User: The target is an NTP pyrophosphohydrolase from Robbsia andropogonis with a putative MazG catalytic core domain.

Target sequence: MDNQKNFLNEDWSHFSKAAIEAAECGNLSNAEPLLRQLHKMALVSSGVGELLAMYQANAVREDAYGERDSGDPMEPPVSRFTMLALMNVAEYACRSMTSDVESLAKWVDRHGVKVQK

Starting binder: MIMKILKKIKKLLESNEKKLSEIIDLYKKLKKDDPEIEKKIKKLIEDVFKINDKIYKNIKKLI

This is the structural model for those sequences.
Amino acid sequence: MDNQKNFLNEDWSHFSKAAIEAAECGNLSNAEPLLRQLHKMALVSSGVGELLAMYQANAVREDAYGERDSGDPMEPPVSRFTMLALMNVAEYACRSMTSDVESLAKWVDRHGVKVQK
Amino acid sequence: MIMKILKKIKKLLESNEKKLSEIIDLYKKLKKDDPEIEKKIKKLIEDVFKINDKIYKNIKKLI
Repeated sequence: MDNQKNFLNEDWSHFSKAAIEAAECGNLSNAEPLLRQLHKMALVSSGVGELLAMYQANAVREDAYGERDSGDPMEPPVSRFTMLALMNVAEYACRSMTSDVESLAKWVDRHGVKVQK
Repeated sequence: MIMKILKKIKKLLESNEKKLSEIIDLYKKLKKDDPEIEKKIKKLIEDVFKINDKIYKNIKKLI
């Protein structure tokens, strides 16, 4: 199932016209760090979704593997340990991103209006 | 407007973190043939998929 939008194909080089027009306080063209942070947030949320989809598919594979015909060269499912390790990484990535967003918001509030060289 | 969207994404990511923590805790307790825990994990995963859709929609307002 495609739970993931195609963030890899999105254009992360600039804000949309709607975002620029809605910006009351400044020149968004100078806020490249915000675009990079938005990209990171999309990647993390996408990665968490893919991991959880893998978990669900792995449960089906565990059932199929346990019922496989003798001699069927079916690949074994992902181990429980590996699943837990990946889930812990995903949890950390989420935690890291929520912390970073607050810092970014403060930066935009101070500099997003007229940030010049 | 941008600040509101960023704050909304932050809350959505916090919810994802909390739900993922709950999934991890339940998975550690999961034994074979424990349909109550499996059902709880399934619900939490469905919640994360919905939260991710909201995150995507909010990011799309900015790019």

Expert: All structures and binding outcomes here are computed predictions, with no measured affinities behind them.

User: The first variant has tyrosine in place of binder Leu30, glutamate in place of Tyr56, and methionine in place of both Ile59 and Leu62. Respectively, these contact target Arg80, Phe7, Met41 and Leu38. Is association disrupted?

Expert: Yes, in the prediction, so the starting design remains the incumbent. Both methionines find nonpolar partners, but binder backbone hydrogen bonds to target Arg80 and Ser16 disappear, possibly loosening both ends of the interface.

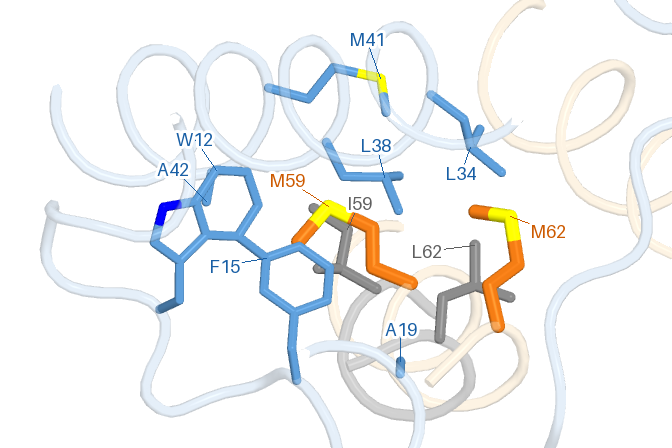
Methionines in place of Ile59 and Leu62 near target Leu38 and Met41, with old side chains gray, new ones orange and target residues blue. The close-ups each come from a single predicted structure, whose polar contacts are dashed; only those that persist from model to model count as bonds in the text.

User: Does complementarity improve with glutamine in place of binder Leu6, arginine in place of Glu17, and phenylalanine in place of Leu30 and Lys60? The originals meet target Leu34, Arg95, Arg80 and Glu10, respectively.

Expert: No, predicted binding worsens greatly. Binder Arg17 pairs with target Glu91, but the salt bridges to target Arg95 and Glu10 vanish and binder Gln6 makes little contact, probably a poor trade.

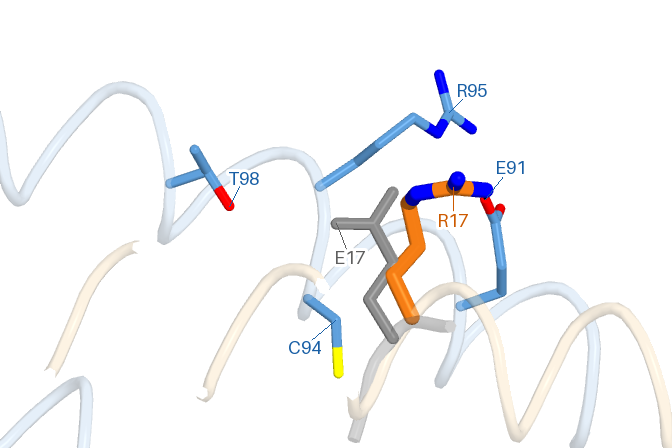
Arginine in place of Glu17 near target Glu91 and Arg95.

User: Is it deleterious to put glutamine in place of binder Leu13 and Glu17, and lysine in place of Leu20? These first-helix residues touch target Met97, Arg95 and Leu52, respectively.

Expert: Yes, severely in the model, which finds no reliable binding arrangement. Burying polar groups where leucines covered nonpolar surface is probably costly.

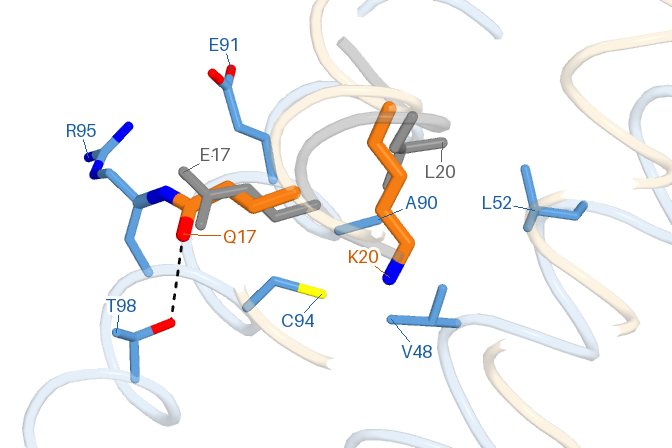
Lysine in place of Leu20 and glutamine in place of Glu17 near target Leu52 and Arg95.

User: Binder Ser21 hydrogen-bonds to target Glu91, while binder Phe49, Tyr56 and Ile59 meet target Leu52, Phe7 and Trp12. Are alanine, tyrosine, valine and phenylalanine tolerated in their respective places?

Expert: No, predicted affinity falls sharply and the binder's placement becomes uncertain. Losing hydrogen-bonding groups at binder positions 21 and 56 may contribute.

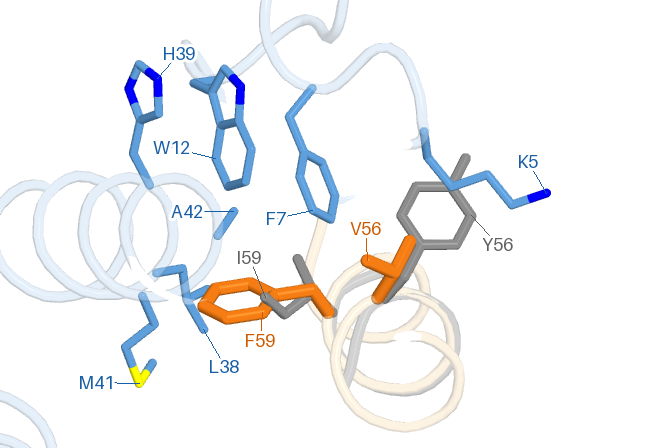
Phenylalanine in place of Ile59 and valine in place of Tyr56, overlaid on the incumbent's pose near target Phe7 and Trp12.

User: Does tyrosine in place of binder Leu6 and Ser21, with leucine in place of Tyr27, disrupt association? The first two touch target Leu34 and Glu91; the third lies against target Tyr55, Arg80, Met83, Leu84 and Met87.

Expert: Yes, the predicted disruption is large, leaving no trustworthy complex. Leucine may underfill the aromatic site, and the new tyrosines may crowd theirs.

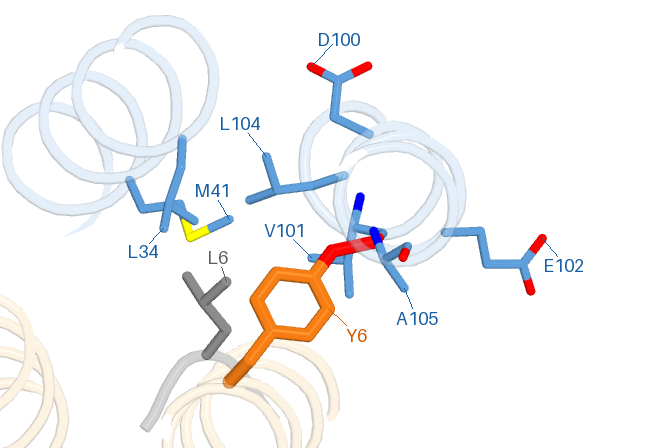
Tyrosine in place of Leu6 near target Leu34 and Val101.

User: Does complementarity improve with isoleucine in place of binder Leu20, tryptophan in place of Ile24 and valine in place of Ile63? These touch target Leu52, Met87 and Trp12, respectively.

Expert: No, modelled binding is far worse, with no dependable pose. All remain hydrophobic, so shape may matter, particularly tryptophan's bulk.

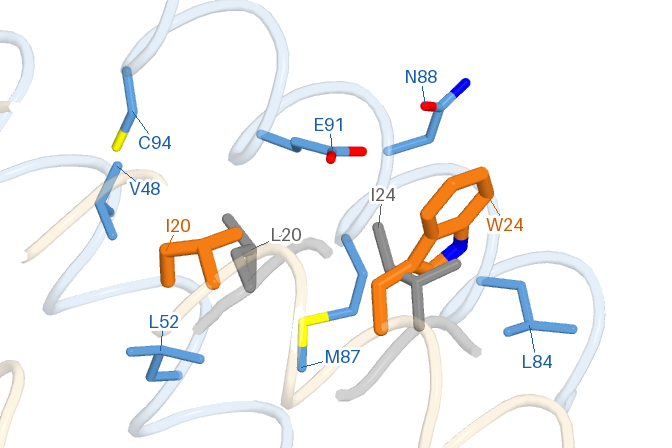
Isoleucine in place of Leu20 and tryptophan in place of Ile24 near target Leu52 and Met87.

User: Binder Lys10, Lys28, Phe49 and Tyr56 contact target Glu102, Leu84, Leu52 and Phe7. Are isoleucine, phenylalanine, lysine and leucine in their respective places deleterious?

Expert: Yes, strongly so in the prediction, and docking becomes unclear. Binder Lys49 would bring a charge against nonpolar surface, one plausible cause.

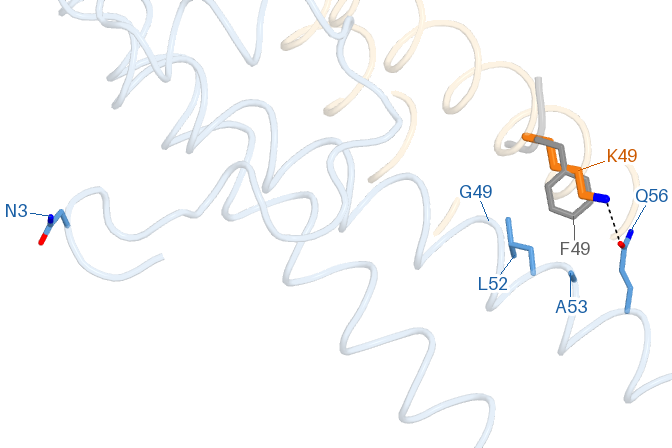
Lysine in place of Phe49 near target Gly49 and Leu52.

User: Is serine in place of binder Asn16 tolerated alongside tryptophan in place of Tyr27 and leucine in place of Ile41? The asparagine grazes target Cys94; the others share target Tyr55.

Expert: No, much of the predicted affinity is lost, and no convincing complex forms. The larger ring may not fit the tyrosine's site.

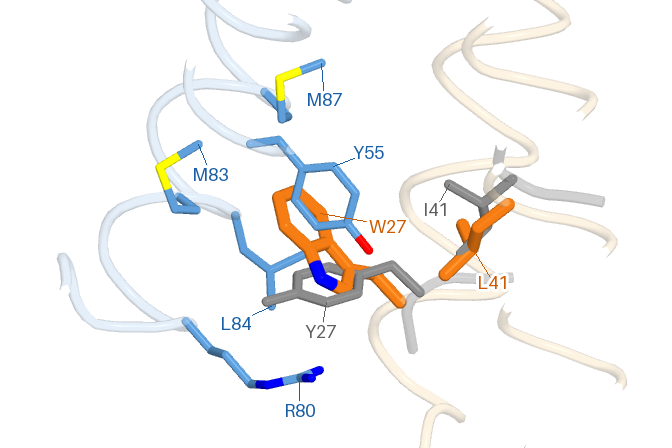
Tryptophan in place of Tyr27 and leucine in place of Ile41 near target Tyr55 and Met87.

User: Is association disrupted by asparagine in place of binder Glu17, glutamine in place of Phe49, phenylalanine in place of Ile55 and valine in place of Leu62? These meet target Arg95, Leu52, Ser45 and Leu38, respectively.

Expert: Yes, modelled association weakens. Binder Asn17 and Gln49 hydrogen-bond to target Thr98 and Gly49, but that apparently fails to repay lost contacts, including the phenylalanine's cover of target Leu52.

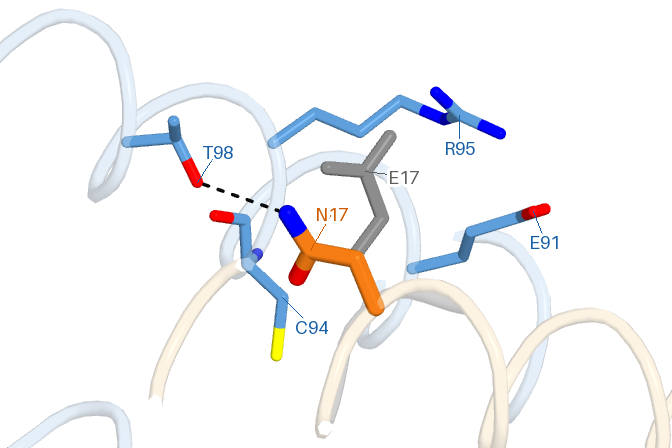
Asparagine in place of Glu17 near target Arg95 and Thr98.

User: Does complementarity improve with leucine in place of binder Ile41, aspartate in place of Asn52 and phenylalanine in place of Lys60? Their current partners are target Tyr55, Ser45 and Glu10.

Expert: No, predicted binding worsens. Binder Asp52 hydrogen-bonds to target Ser45 and Gly49, but binder Leu41 retreats from target Tyr55 and the salt bridge to target Glu10 goes, perhaps outweighing that gain.

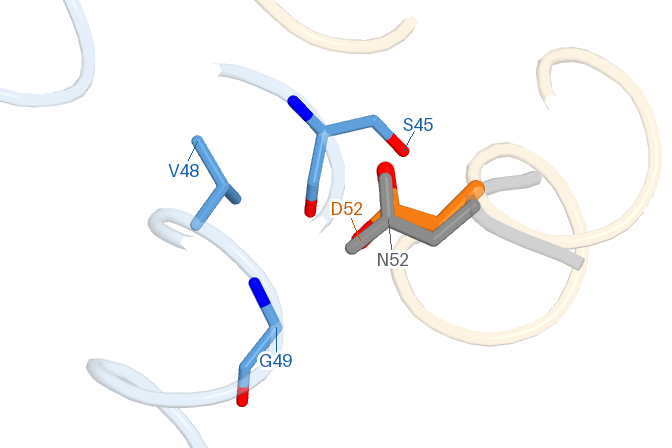
Aspartate in place of Asn52 near target Ser45 and Gly49.

User: Is it deleterious to have arginine in place of binder Ile9, aspartate in place of Glu14 and alanine in place of Ile59? The glutamate touches target Thr98; both isoleucines border target Met41, the first only lightly.

Expert: Yes, heavily in the model, which cannot settle on a pose. Alanine probably leaves a gap, while arginine adds charge beside a nonpolar patch.

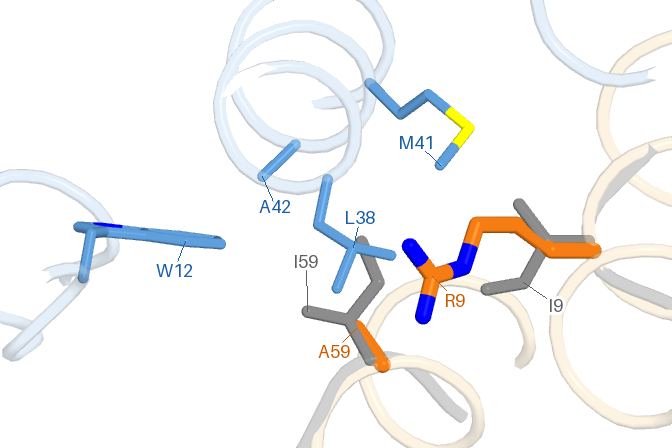
Alanine in place of Ile59 and arginine in place of Ile9, overlaid on the incumbent's pose near target Leu38 and Met41.

User: Is glutamine in place of binder Leu20 and Lys29 tolerated, with serine in place of Ile63? The leucine contacts target Val48 and Leu52, the lysine skims target Arg80, and the isoleucine meets target Trp12.

Expert: No, computed affinity drops. Binder Gln20 hydrogen-bonds to the backbone of target Met87 but abandons target Val48 and Leu52, suggesting this site prefers a nonpolar occupant.

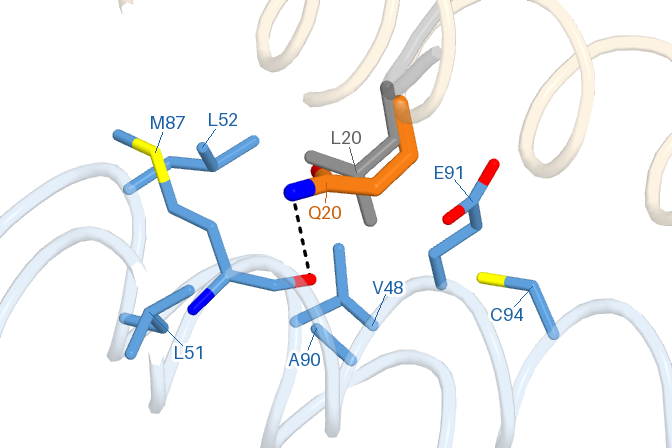
Glutamine in place of Leu20 near target Val48, Leu52 and Met87.

User: Is association disrupted by glutamine in place of binder Ile2, arginine in place of Leu13 and phenylalanine in place of Tyr27? The first brushes target Leu34; the others lie against target Met97 and Tyr55.

Expert: Yes, drastically in the prediction, with no credible pose. Arginine among the target's methionines is a likely culprit, though the missing tyrosine hydroxyl could also count.

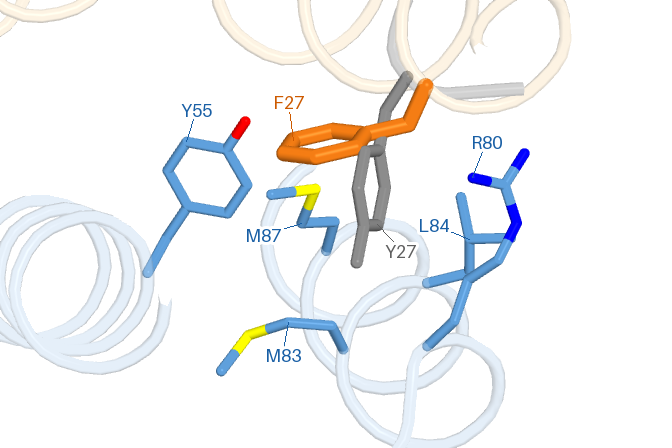
Phenylalanine in place of Tyr27, overlaid on the incumbent's pose near target Tyr55 and Arg80.

User: Does complementarity improve with serine in place of binder Glu17, arginine in place of Lys28, phenylalanine in place of Ile59 and asparagine in place of Lys61? These contact target Arg95, Leu84, Trp12 and Ser16, respectively.

Expert: Yes, predicted binding improves, and this variant becomes the incumbent. Binder Ser17 hydrogen-bonds to target Glu91, Arg28 retains target Leu84, and Asn61 has no lasting partner. Binder Phe59 nestles among target Phe7, Phe15, Leu38 and Ala42, plausibly filling that nonpolar patch better. The same mutation appeared in a much poorer variant, so its companions matter.

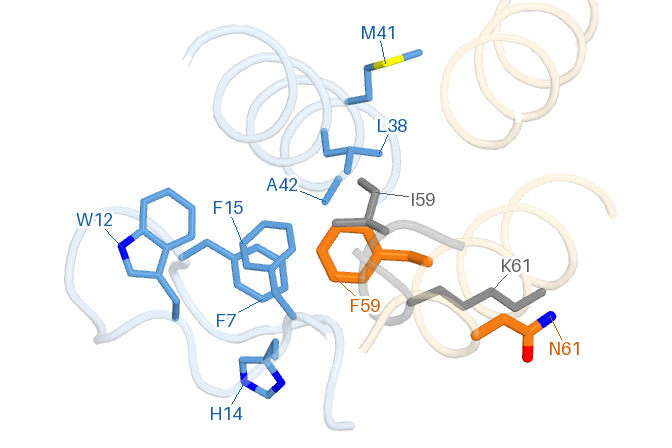
Phenylalanine in place of Ile59 and asparagine in place of Lys61 near target Phe7, Phe15 and Leu38.

User: The new incumbent's Ile2, Ser17, Tyr27 and Phe59 touch target Leu34, Glu91, Tyr55 and Leu38. Are lysine, arginine, histidine and methionine in their respective places deleterious?

Expert: Yes, they are predicted to be. Binder His27 gains hydrogen bonds but loses target Met83, while binder Lys2 and Met59 give up nonpolar contacts. Binder Arg17 pairs with target Glu91, yet target Arg95 probably repels it.

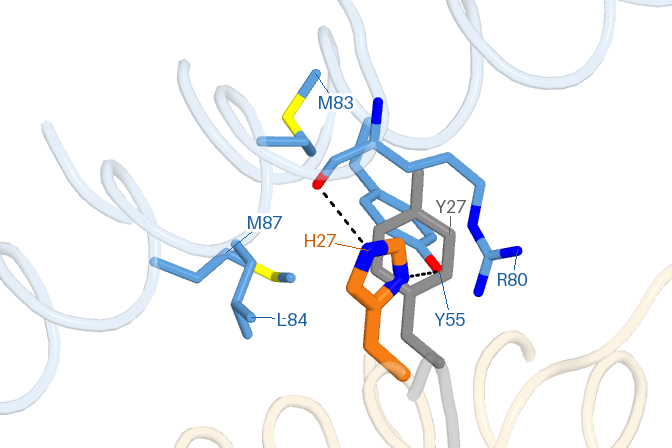
Histidine in place of Tyr27 near target Tyr55, Arg80 and Met83.

User: Is valine in place of binder Ile2 tolerated with threonine in place of Ser17 and glutamate in place of Tyr56? The first two contact target Leu34 and Glu91; the tyrosine currently lacks a stable partner.

Expert: No, modelled affinity declines. Binder Val2 loses target Leu34, and binder Thr17 misses the hydrogen bond to target Glu91, perhaps because its methyl group reorients the hydroxyl.

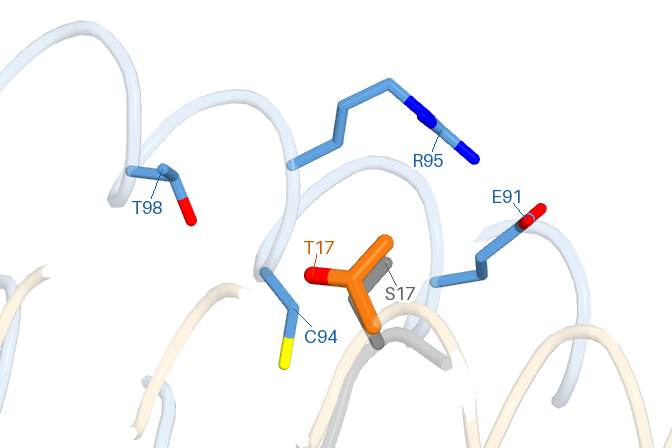
Threonine in place of Ser17 near target Glu91 and Arg95.

User: Does tyrosine in place of binder Leu13, glutamine in place of Ile24 and tryptophan in place of Phe49 disrupt association? The originals cover target Met97, Met87 and Leu52.

Expert: Yes, predicted association suffers. All three new side chains find additional partners, so their contacts do not explain it. Binder Ile2 and Leu6 leave target Leu34, possibly displaced by the added bulk.

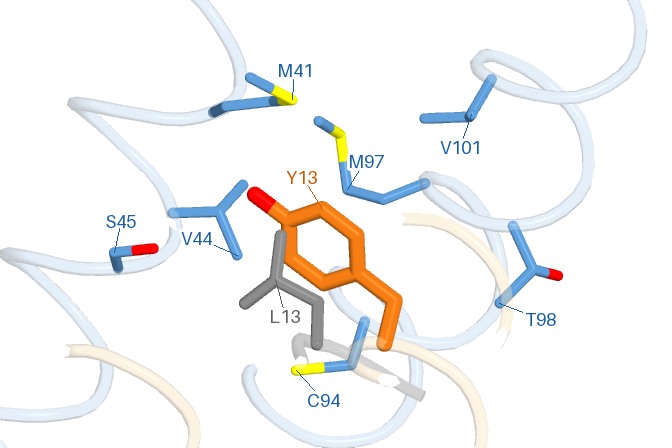
Tyrosine in place of Leu13 near target Met41, Cys94 and Met97.

User: Does complementarity improve with alanine in place of binder Ile23, leucine in place of Phe49 and threonine in place of Ile63? The first two share target Leu52; the third touches target His14 and Phe15.

Expert: Yes, computed binding improves, making this the incumbent. The pose shifts: binder Leu49 keeps target Leu52 and adds target Gln56, binder Thr63 reaches target Leu38 and His39, and binder Ala23 makes scant contact. Smaller side chains may let the helices settle better, though no mutation is isolated.

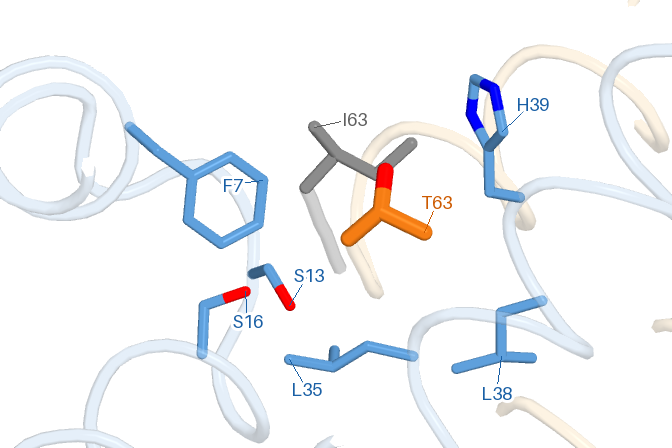
Threonine in place of Ile63 near target Leu38 and His39, with the old binder overlaid on the new pose.

User: Is it deleterious to put isoleucine in place of binder Glu14, glutamate in place of Ile41, glutamine in place of Ile45 and tyrosine in place of Asn52? The glutamate meets target Thr98, both isoleucines touch target Tyr55, and the asparagine hydrogen-bonds to the backbone of target Ser45.

Expert: Yes, the predicted loss is large, leaving the pose unresolved. Polar groups probably suit the isoleucines' sites poorly, and tyrosine may crowd the target's helix.

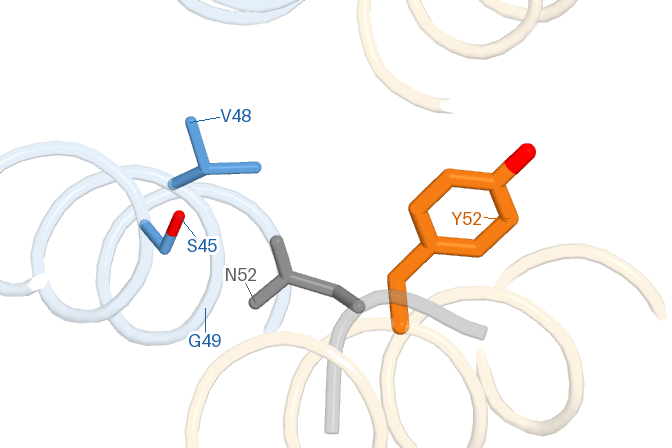
Tyrosine in place of Asn52, overlaid on the incumbent's pose near target Ser45 and Val48.

User: Which design is best overall, and what does this target want?

Expert: The best predicted binder carries Ser17, Ala23, Arg28, Leu49, Phe59, Asn61 and Thr63, and its modelled interface is confident.

Final binder: MIMKILKKIKKLLESNSKKLSEAIDLYRKLKKDDPEIEKKIKKLIEDVLKINDKIYKNFKNLT

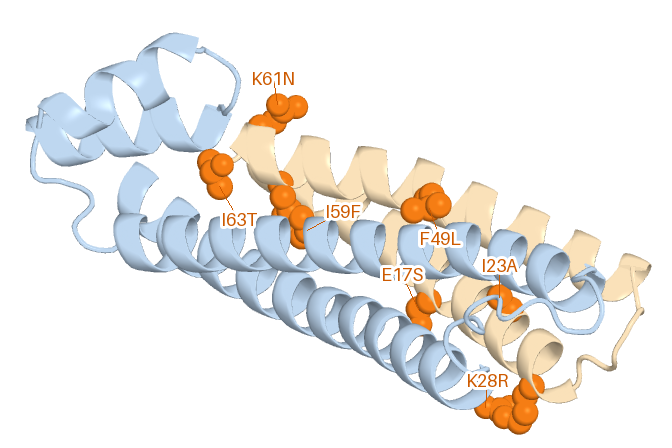
The final complex, with the target pale blue, the binder pale orange and side chains differing from the start as orange spheres.

The predictions favor two largely nonpolar helical faces, although every mutation came with others. On the binder's first helix, they favor Leu13 against target Met97, Leu20 against target Leu52, Ile24 against target Met87, and Tyr27 among target Tyr55, Arg80 and Leu84. On the second, they favor aliphatic Ile41, Ile45 and Leu49 along target Leu52, Tyr55 and Gln56, and aromatic Phe59 against target Leu38 and Met41.

The favored polar contacts join binder Ser17 to target Glu91, binder Asn52 to the backbone of target Ser45, and binder Lys10 to target Glu102. The predictions argue against charged or polar groups at the nonpolar anchors, bulky rings at binder positions 13, 24 and 52, and any of the replacements tried for binder Tyr27.